The target is an S-adenosylmethionine-dependent methyltransferase from Pentapetalae.

Target sequence: MPQAYAMNGGNGPQSYAQNSSYQRGAVDVAKELIKEEIDKELDVKQLSSTSVHPFRIADFGCSTGPNTFVAMKAIREALEEKLRKEGLASEVPEFQVFFNDHISNDFNTLFASLPPERHYLAAGVPGDFHKVLLPKASLHFAHSSCTLNWLSDVPNEVTDNTSPAWNKGKIHHGGAKKELLEVYASQFAKDLESFLNARAHELVDGGLMALVIPTVPDAIRESQTTIVPEKEFEILGSCLMDLAKKGLVDELKVDMFNLPLYFPSLNEIKTLMKANEHLNVQRMEILSIPGKHEFSSNPCGIALHLRAVLEGLLEKQFGSDIMDELFELFTQKLAESSSLFNPENQDVVVLLKRKMRT

Starting minibinder sequence: MVIIIVYDNYMVIYAPDGSVYILRKGSVLYRKIKSLLNRLDDAGDDDDEKEEIEEEIFEVVFVIEYLAYYGLYNQFR

The predicted pose of the binder on its target:
């Protein structure tokens, strides 16, 4: 028999209820922007009059839910509502949703979590989304949220002790040399171009894409100021160096470890999106979450969050035995650094449309 | 209200907003919640300790939600 627990609580001034309401508001804004773009830009009349094929939607970097399900539901509902408004309610097509992530993703958890009354057919697409994953001109709507910040590779220069980009004793570009930031930025630009080109291959003419990308403000990037989350990575790296000085971790392994994450500026995103030959930028909006980010003042929550994201990478490099001690030390250092965590979250939503092929 | 149901190889969390989360046995968040639930069982009739543990559980549920919607930027595990 499964064990069940029920509890009330989370209602204080720094509580779960306060923090969750802000988080939900930002998700709702992103959904409305997607709905507005579908209403404005997608030619559903052509689709319903000529096609016996399903309307195909894909989420690239879907993880295990429920965010991917919220997004897929919002897209499907916006499409159905547009058909109804245009007098085509009797011609609603089948919907096919593709859930993409890398091959090590826990697809079993994803599919166990599928909403039971979801009104679409579901398929998994394990693979590298920097490459083509679906047939040419087969996809009507592409979505990707909070996943493009992962770099496909960390360039060799960051571990080469003859390189100006050598990142000795640090695990990320936060608090490091300008040359290291440039190497990370260059890799992000290459990865984003590959991603956009692959999606442009797969999207139908006039197909739409919605991207949600965590960014840093332009002024912060220009001044090379280290902020959350880059400051958190810097602190985590110092914890690894402390453990190395105690003999618990090999210092060479710390020097060789670099997190494959990059947070672009808004200007970087604008430049890269506008440079793509195959896609038009229809809209670009900043999502600001209002300034009661009580999560950012909770060292234990931050440490648990980063452990959930990074433990796999850290264990691969350093082994599992030091994880508890590492994250205990990290929590302590975060508590000592709390006055440095003040920036507003700044995600950008980019809405794109596939140009007509010539 | 948070409802947590622990099965043999996973747990299901029903959040106050109606969202449902599945955590696979052995994952970081599963281990954290399971540890807190074990402490809750061990607290017996100490109401102050139980309330403290339950508030920690709510903090973890918030982290689960944050990872699901905003994550340190999409969870691949």

All structures and effects described here are computational predictions, and none has been confirmed by experiment.

## Mutant 1: D17L/R24I/F58G/Y73V

Problem: Binder Asp17 grazes target Arg24, and the binder's own Arg24 forms a salt bridge with target Asp106. Binder Phe58, in helix 2, covers target Met7 through Gly10 and Tyr16, while loop residue Tyr73 makes a backbone hydrogen bond to target Trp150. Could D17L/R24I/F58G/Y73V cost the binder some of its grip?

Solution: Yes, the predicted grip loosens greatly, and the starting design remains the baseline. Leu17 meets target Ser20 and Ile24 meets target Thr109, but the salt bridge is gone, and Gly58 and Val73 hardly reach the target. Losing an aromatic ring to helix-destabilizing glycine may be costly, though no mutation is tested alone.

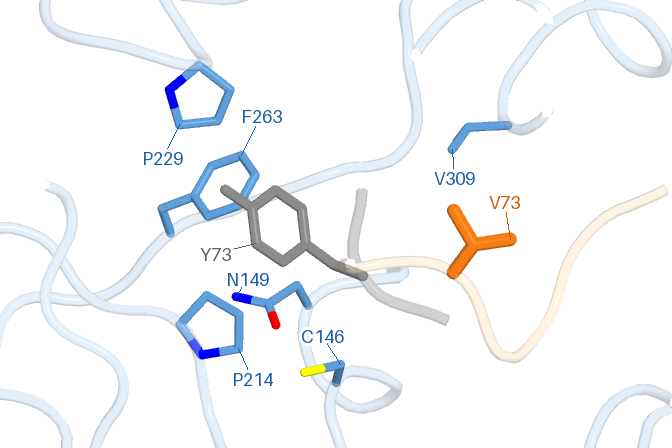
Y73V near target Cys146, Phe263 and Val309, with the old side chain gray, the new one orange and target residues blue. Here and below, any dashes link polar atoms that lie close in one sampled model; the text goes by what most predictions agree on, which may be fewer bonds.

## Mutant 2: I3L

Problem: Ile3, in binder strand 1, only brushes target Tyr5 and Ala6. What's I3L likely to do to binding?

Solution: Likely nothing, so the baseline stays. Leu3 rests against target Ala6, but swapping similar hydrophobic side chains probably changes little here.

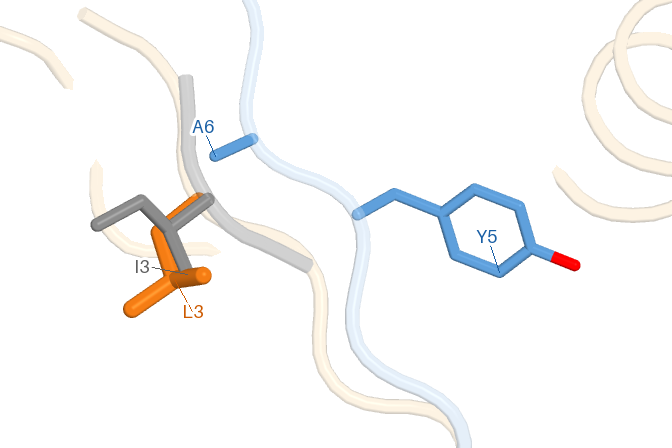
I3L beside target Tyr5 and Ala6.

## Mutant 3: M1Y/V2W/Y21I/L72W

Problem: Binder Met1 touches target Asn8, and Val2 pairs its backbone with target Met7. Tyr21, in binder strand 3, leans on target Pro66, and loop residue Leu72 on target Phe263 and Val309. Does M1Y/V2W/Y21I/L72W compromise recognition of the target?

Solution: Yes, predicted recognition is compromised, and the baseline stays. Trp2 keeps the backbone pairing, and Trp72 reaches a broad hydrophobic patch including target Trp150, Phe233 and Leu261. However, Tyr1 makes only slight contact and Ile21 lets go of target Pro66. These losses, or the strain of fitting larger rings, may outweigh the gains.

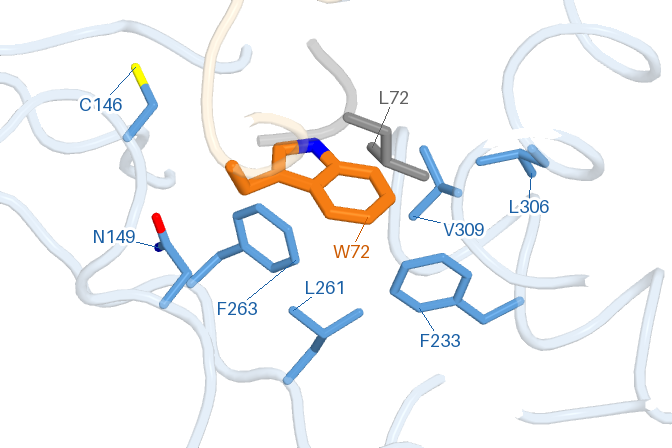
L72W, with the old binder laid onto the new pose, near target Cys146, Phe233, Leu261, Phe263 and Val309.

## Mutant 4: S19E

Problem: Ser19, in binder strand 3, lightly touches target Arg24. Could S19E cost the binder some of its grip?

Solution: No, the modelled grip stays about as before, and the mutation is not kept. Glu19 lies against target Pro66 without forming a salt bridge to target Arg24. Small gains elsewhere may be offset by reduced packing between binder helix 2 and target Gly10 and Tyr16.

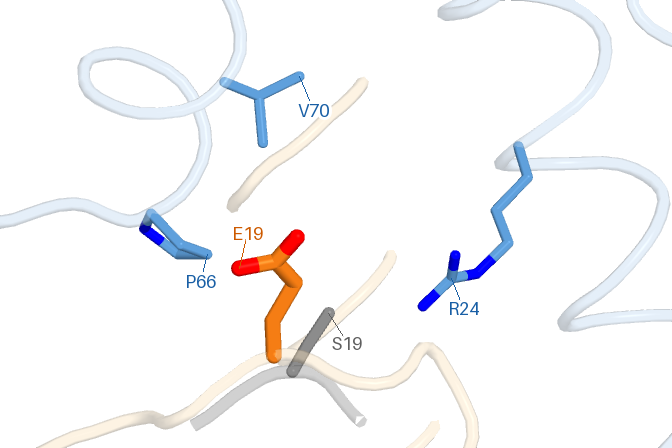
S19E with target Arg24, Pro66 and Val70.

## Mutant 5: L29M

Problem: Leu29, in binder helix 1, sits against target Leu304 and Ala308. What's L29M likely to do to binding?

Solution: Likely nothing, and the baseline keeps leucine. Met29 holds target Leu304 but loses Ala308, suggesting that this hydrophobic contact tolerates some change in shape.

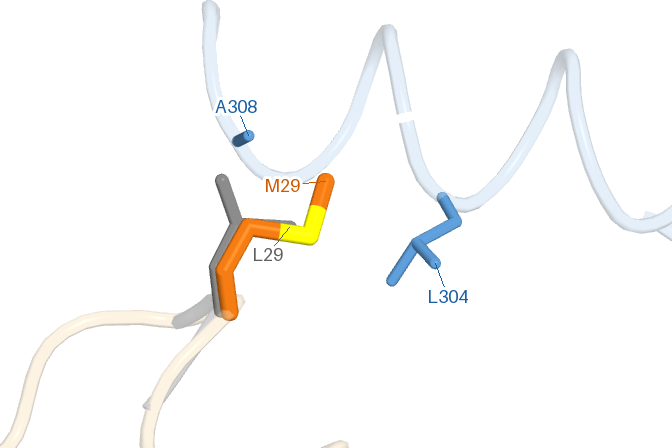
L29M beside target Leu304 and Ala308.

## Mutant 6: I3L/E59L/Y66N/Y73L

Problem: Binder Ile3 skims target Tyr5 and Ala6. In binder helix 2, Glu59 grazes target Asn298, and Tyr66 contacts target Gln23, Phe295 and His305. Binder Tyr73 has its backbone hydrogen bond to target Trp150. Does I3L/E59L/Y66N/Y73L compromise recognition?

Solution: No, predicted recognition improves, and all four mutations enter the baseline. Leu59 packs against target Phe295, Asn298 and Gly301, and Leu73 against target Trp150, Leu261 and Val309. Leu3 meets target Ala6, while Asn66 gives up most of the tyrosine's contact. Since I3L alone changes little, the gain plausibly comes from the other two leucines covering hydrophobic surface, though their effects cannot be separated from that of Y66N.

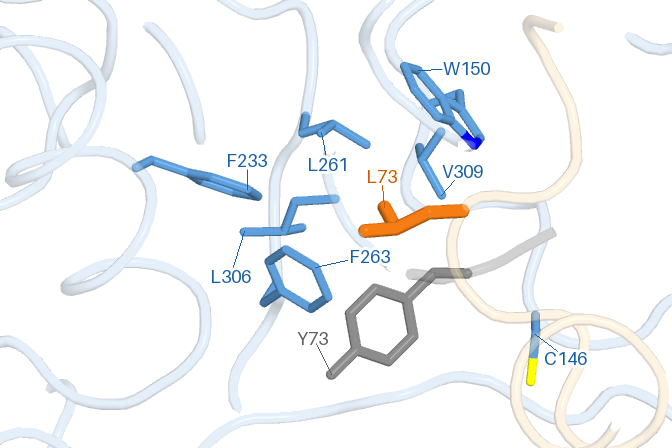
Y73L among target Trp150, Phe233, Leu261, Phe263 and Val309.

## Mutant 7: L37K

Problem: Leu37, in binder helix 1, rests on target Tyr5. Could L37K cost the binder some of its grip?

Solution: Yes, the predicted grip loosens sharply, and the baseline stays. The mutant cannot be placed reliably on the target, so its contacts are unknown. A charge here probably disrupts hydrophobic packing beside the target's N-terminal strand, and may also unsettle the binder's fold.

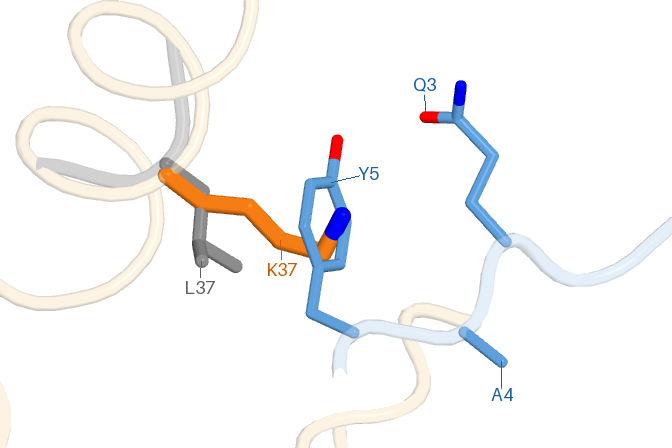
L37K, laid onto the baseline's pose, near target Gln3, Ala4 and Tyr5.

## Mutant 8: V28I/V61I/A68H/Y70L

Problem: Val28, in binder helix 1, touches target Arg307, Ala308 and Glu311. Along binder helix 2, Val61 meets target Tyr16 and Ala68 meets target Pro66. Binder Tyr70 contacts target Gln23 and Ile289, hydrogen bonding to the former's backbone. What's V28I/V61I/A68H/Y70L likely to do to binding?

Solution: Likely diminish it, so none is kept. Ile61 retains target Tyr16 and His68 adds target Asn67, but Ile28 loses target Glu311, and Leu70 only skims target Cys146 and Pro214. Removing the tyrosine's ring and hydroxyl is one possible cause among the four changes.

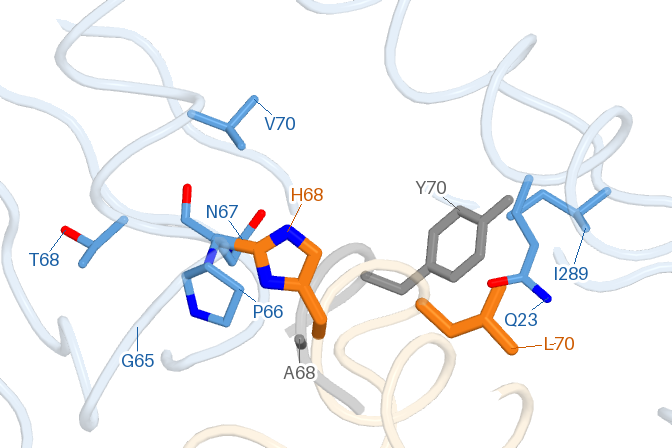
Y70L and A68H with target Gln23, Pro66, Asn67 and Ile289.

## Mutant 9: M1R/I4V/L37E/F76L

Problem: Binder Met1 now touches target Ala6. Binder Ile4 pairs its backbone with target Tyr5, whose side chain meets binder Leu37, and Phe76 in the binder's tail lies on target Trp150. Does M1R/I4V/L37E/F76L compromise recognition?

Solution: Yes, predicted recognition is severely compromised, and the baseline stays. No dependable bound arrangement emerges. As with L37K, a charge replaces Leu37, which makes L37E a suspect, although the other mutations may contribute.

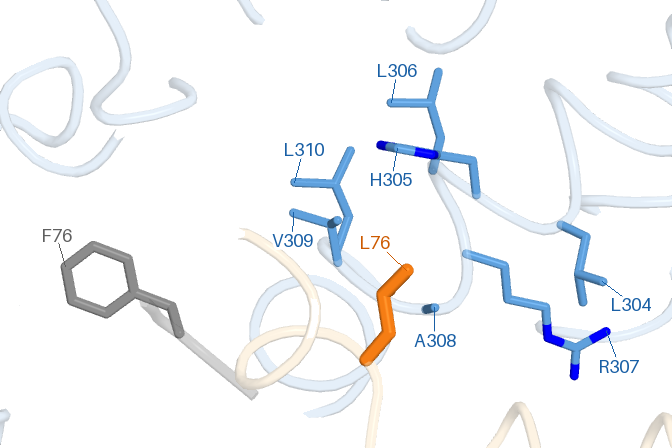
F76L, laid onto the baseline's pose, with target Leu304 through Leu310.

## Mutant 10: Y21I/L29Y/L59I/V63S

Problem: Binder Tyr21 touches target Pro66, and binder Leu29 touches target Leu304 and Ala308. In binder helix 2, Leu59 contacts target Phe295, Asn298 and Gly301, while Val63 contacts target Gly301, Leu304 and His305. Could Y21I/L29Y/L59I/V63S cost the binder some of its grip?

Solution: Yes, the computed grip is much looser, and the baseline stays. Tyr29 preserves the leucine's contacts, but Ile21, Ile59 and Ser63 scarcely touch the target. Branched isoleucine and small, polar serine may fit poorly against the target surface from Phe295 to His305. Y21I, also present in mutant 3, could share the blame.

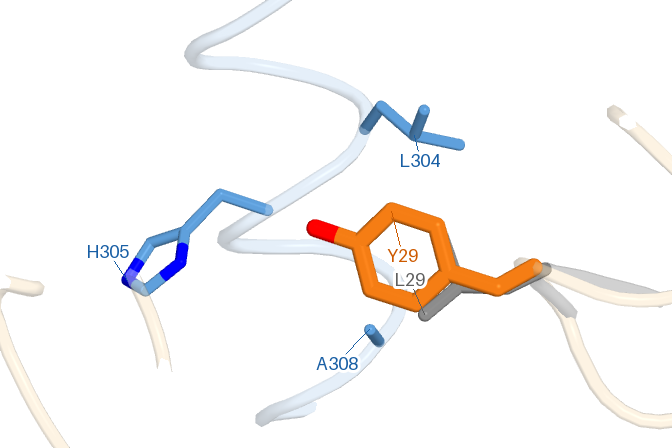
L29Y beside target Leu304, His305 and Ala308.

## Mutant 11: G71N

Problem: Gly71, in the loop after binder helix 2, has only glancing contact with target Asn67, Ser145 and Cys146. What's G71N likely to do to binding?

Solution: Likely enhance it, and G71N joins the baseline. Asn71 hydrogen bonds to the backbones of target Gly61 and Ser145 and nestles against target Ser63. Its amide apparently satisfies polar groups that glycine cannot reach. Nearby, binder Tyr69 gains a hydrogen bond to target Asp347, which may also help.

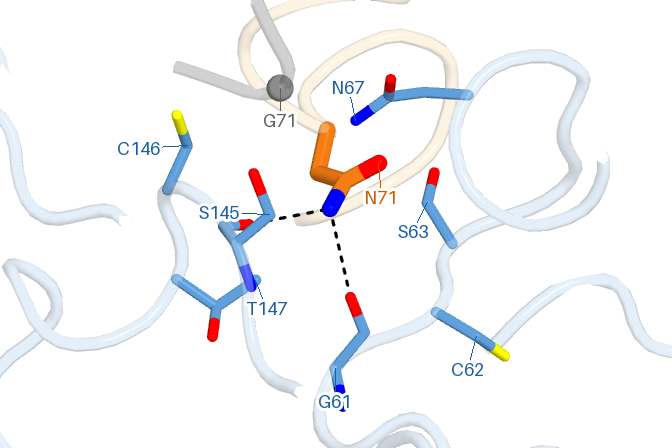
G71N among target Gly61, Ser63, Asn67, Ser145 and Cys146.

## Mutant 12: I5L/L37D/F58L/L59I

Problem: Ile5, in binder strand 1, touches target Pro2, and binder Leu37 touches target Tyr5. Binder Phe58 covers target Met7, Gly12, Pro13 and Tyr16, while its neighbor Leu59 meets target Phe295 and Asn298. Does I5L/L37D/F58L/L59I compromise recognition?

Solution: Yes, recognition is predicted to suffer greatly, and the baseline stays. The binder's placement is too uncertain to assign contacts. Every mutant with a charge at binder position 37 behaves this way, which points toward L37D without clearing the other three mutations.

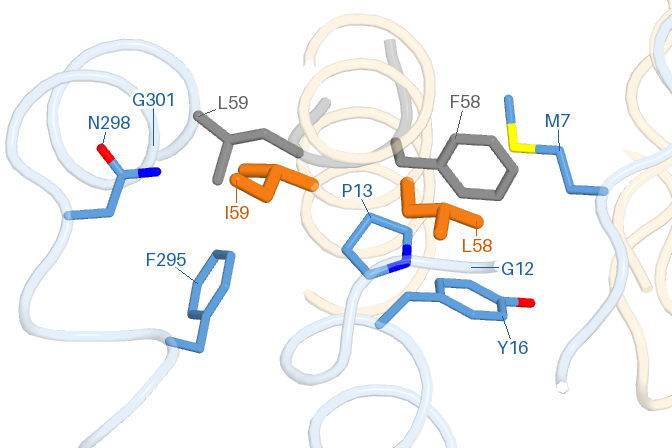
F58L and L59I with target Met7, Pro13, Tyr16, Phe295 and Asn298.

## Mutant 13: S35K

Problem: Ser35, in binder helix 1, has no consistent contact with the target. Could S35K cost the binder some of its grip?

Solution: No, the expected grip stays about as before, and the baseline keeps serine. Lys35 finds no lasting partner either, and its charge probably stays in solvent.

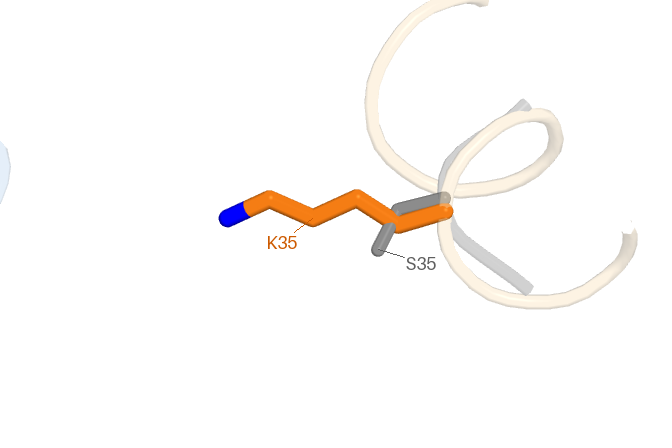
S35K, with no target residue close enough to be drawn.

## Mutant 14: S19E

Problem: In the current baseline, binder Ser19 makes no stable contact with the target. What's S19E likely to do to binding in this setting?

Solution: Likely diminish it greatly, so it is not kept. Glu19 again lies against target Pro66, but binder Asp17 loses its salt bridge to target Arg24, and binder Glu54 its hydrogen bond to target Gly9. When S19E makes little difference in mutant 4, the baseline has no such bridge to lose. A second nearby negative charge may therefore matter only once that pairing exists.

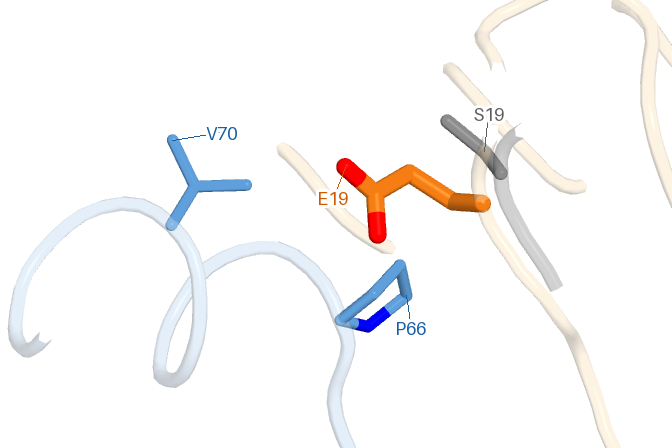
S19E near target Pro66 and Val70.

## What the target wants

The best design is mutant 11, which carries I3L/E59L/Y66N/G71N/Y73L and is predicted to bind far better than the starting design.

Final sequence: MVLIIVYDNYMVIYAPDGSVYILRKGSVLYRKIKSLLNRLDDAGDDDDEKEEIEEEIFLVVFVIENLAYYNLLNQFR

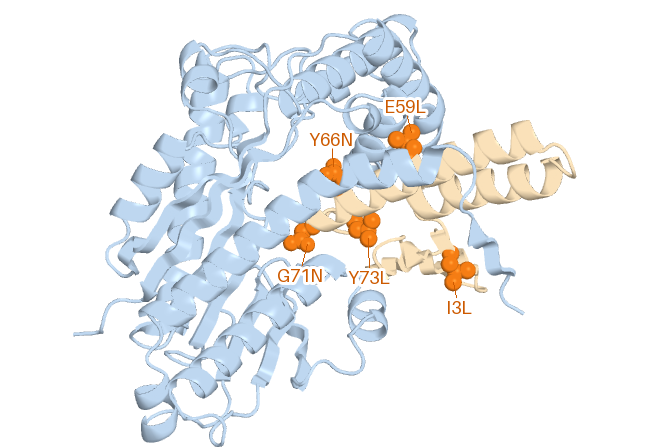
The whole final complex, with the target pale blue, the binder pale orange and side chains that differ from the start as orange spheres.

The predictions favor a binder that pairs with the target's N-terminal strand through the backbones of Val2, Ile4 and Val6, with hydrophobic Leu37 against target Tyr5. In binder helix 2, they favor aromatic Phe58 and Phe62 around target Tyr16, and nonpolar Leu59 and Val63 along the target surface from Phe295 to His305. These helix 2 preferences rest on contacts and combined mutations.

In the following binder loop, the clearest preference is for Asn71, whose amide bonds to the target backbone. A leucine also covers target Trp150 and Val309: Leu73 in mutant 6, and Leu72 in the final design. Elsewhere, binder Tyr21 rests on target Pro66, and binder Asp17 and Arg24 form salt bridges with target Arg24 and Asp106, respectively.

The predictions tolerate conservative swaps at binder positions 3 and 29, and lysine at 35. They disfavor a charge at 37, glutamate at 19 in the final design, and combinations that shrink Phe58, Val63 or Tyr70 or remove the ring of Tyr21.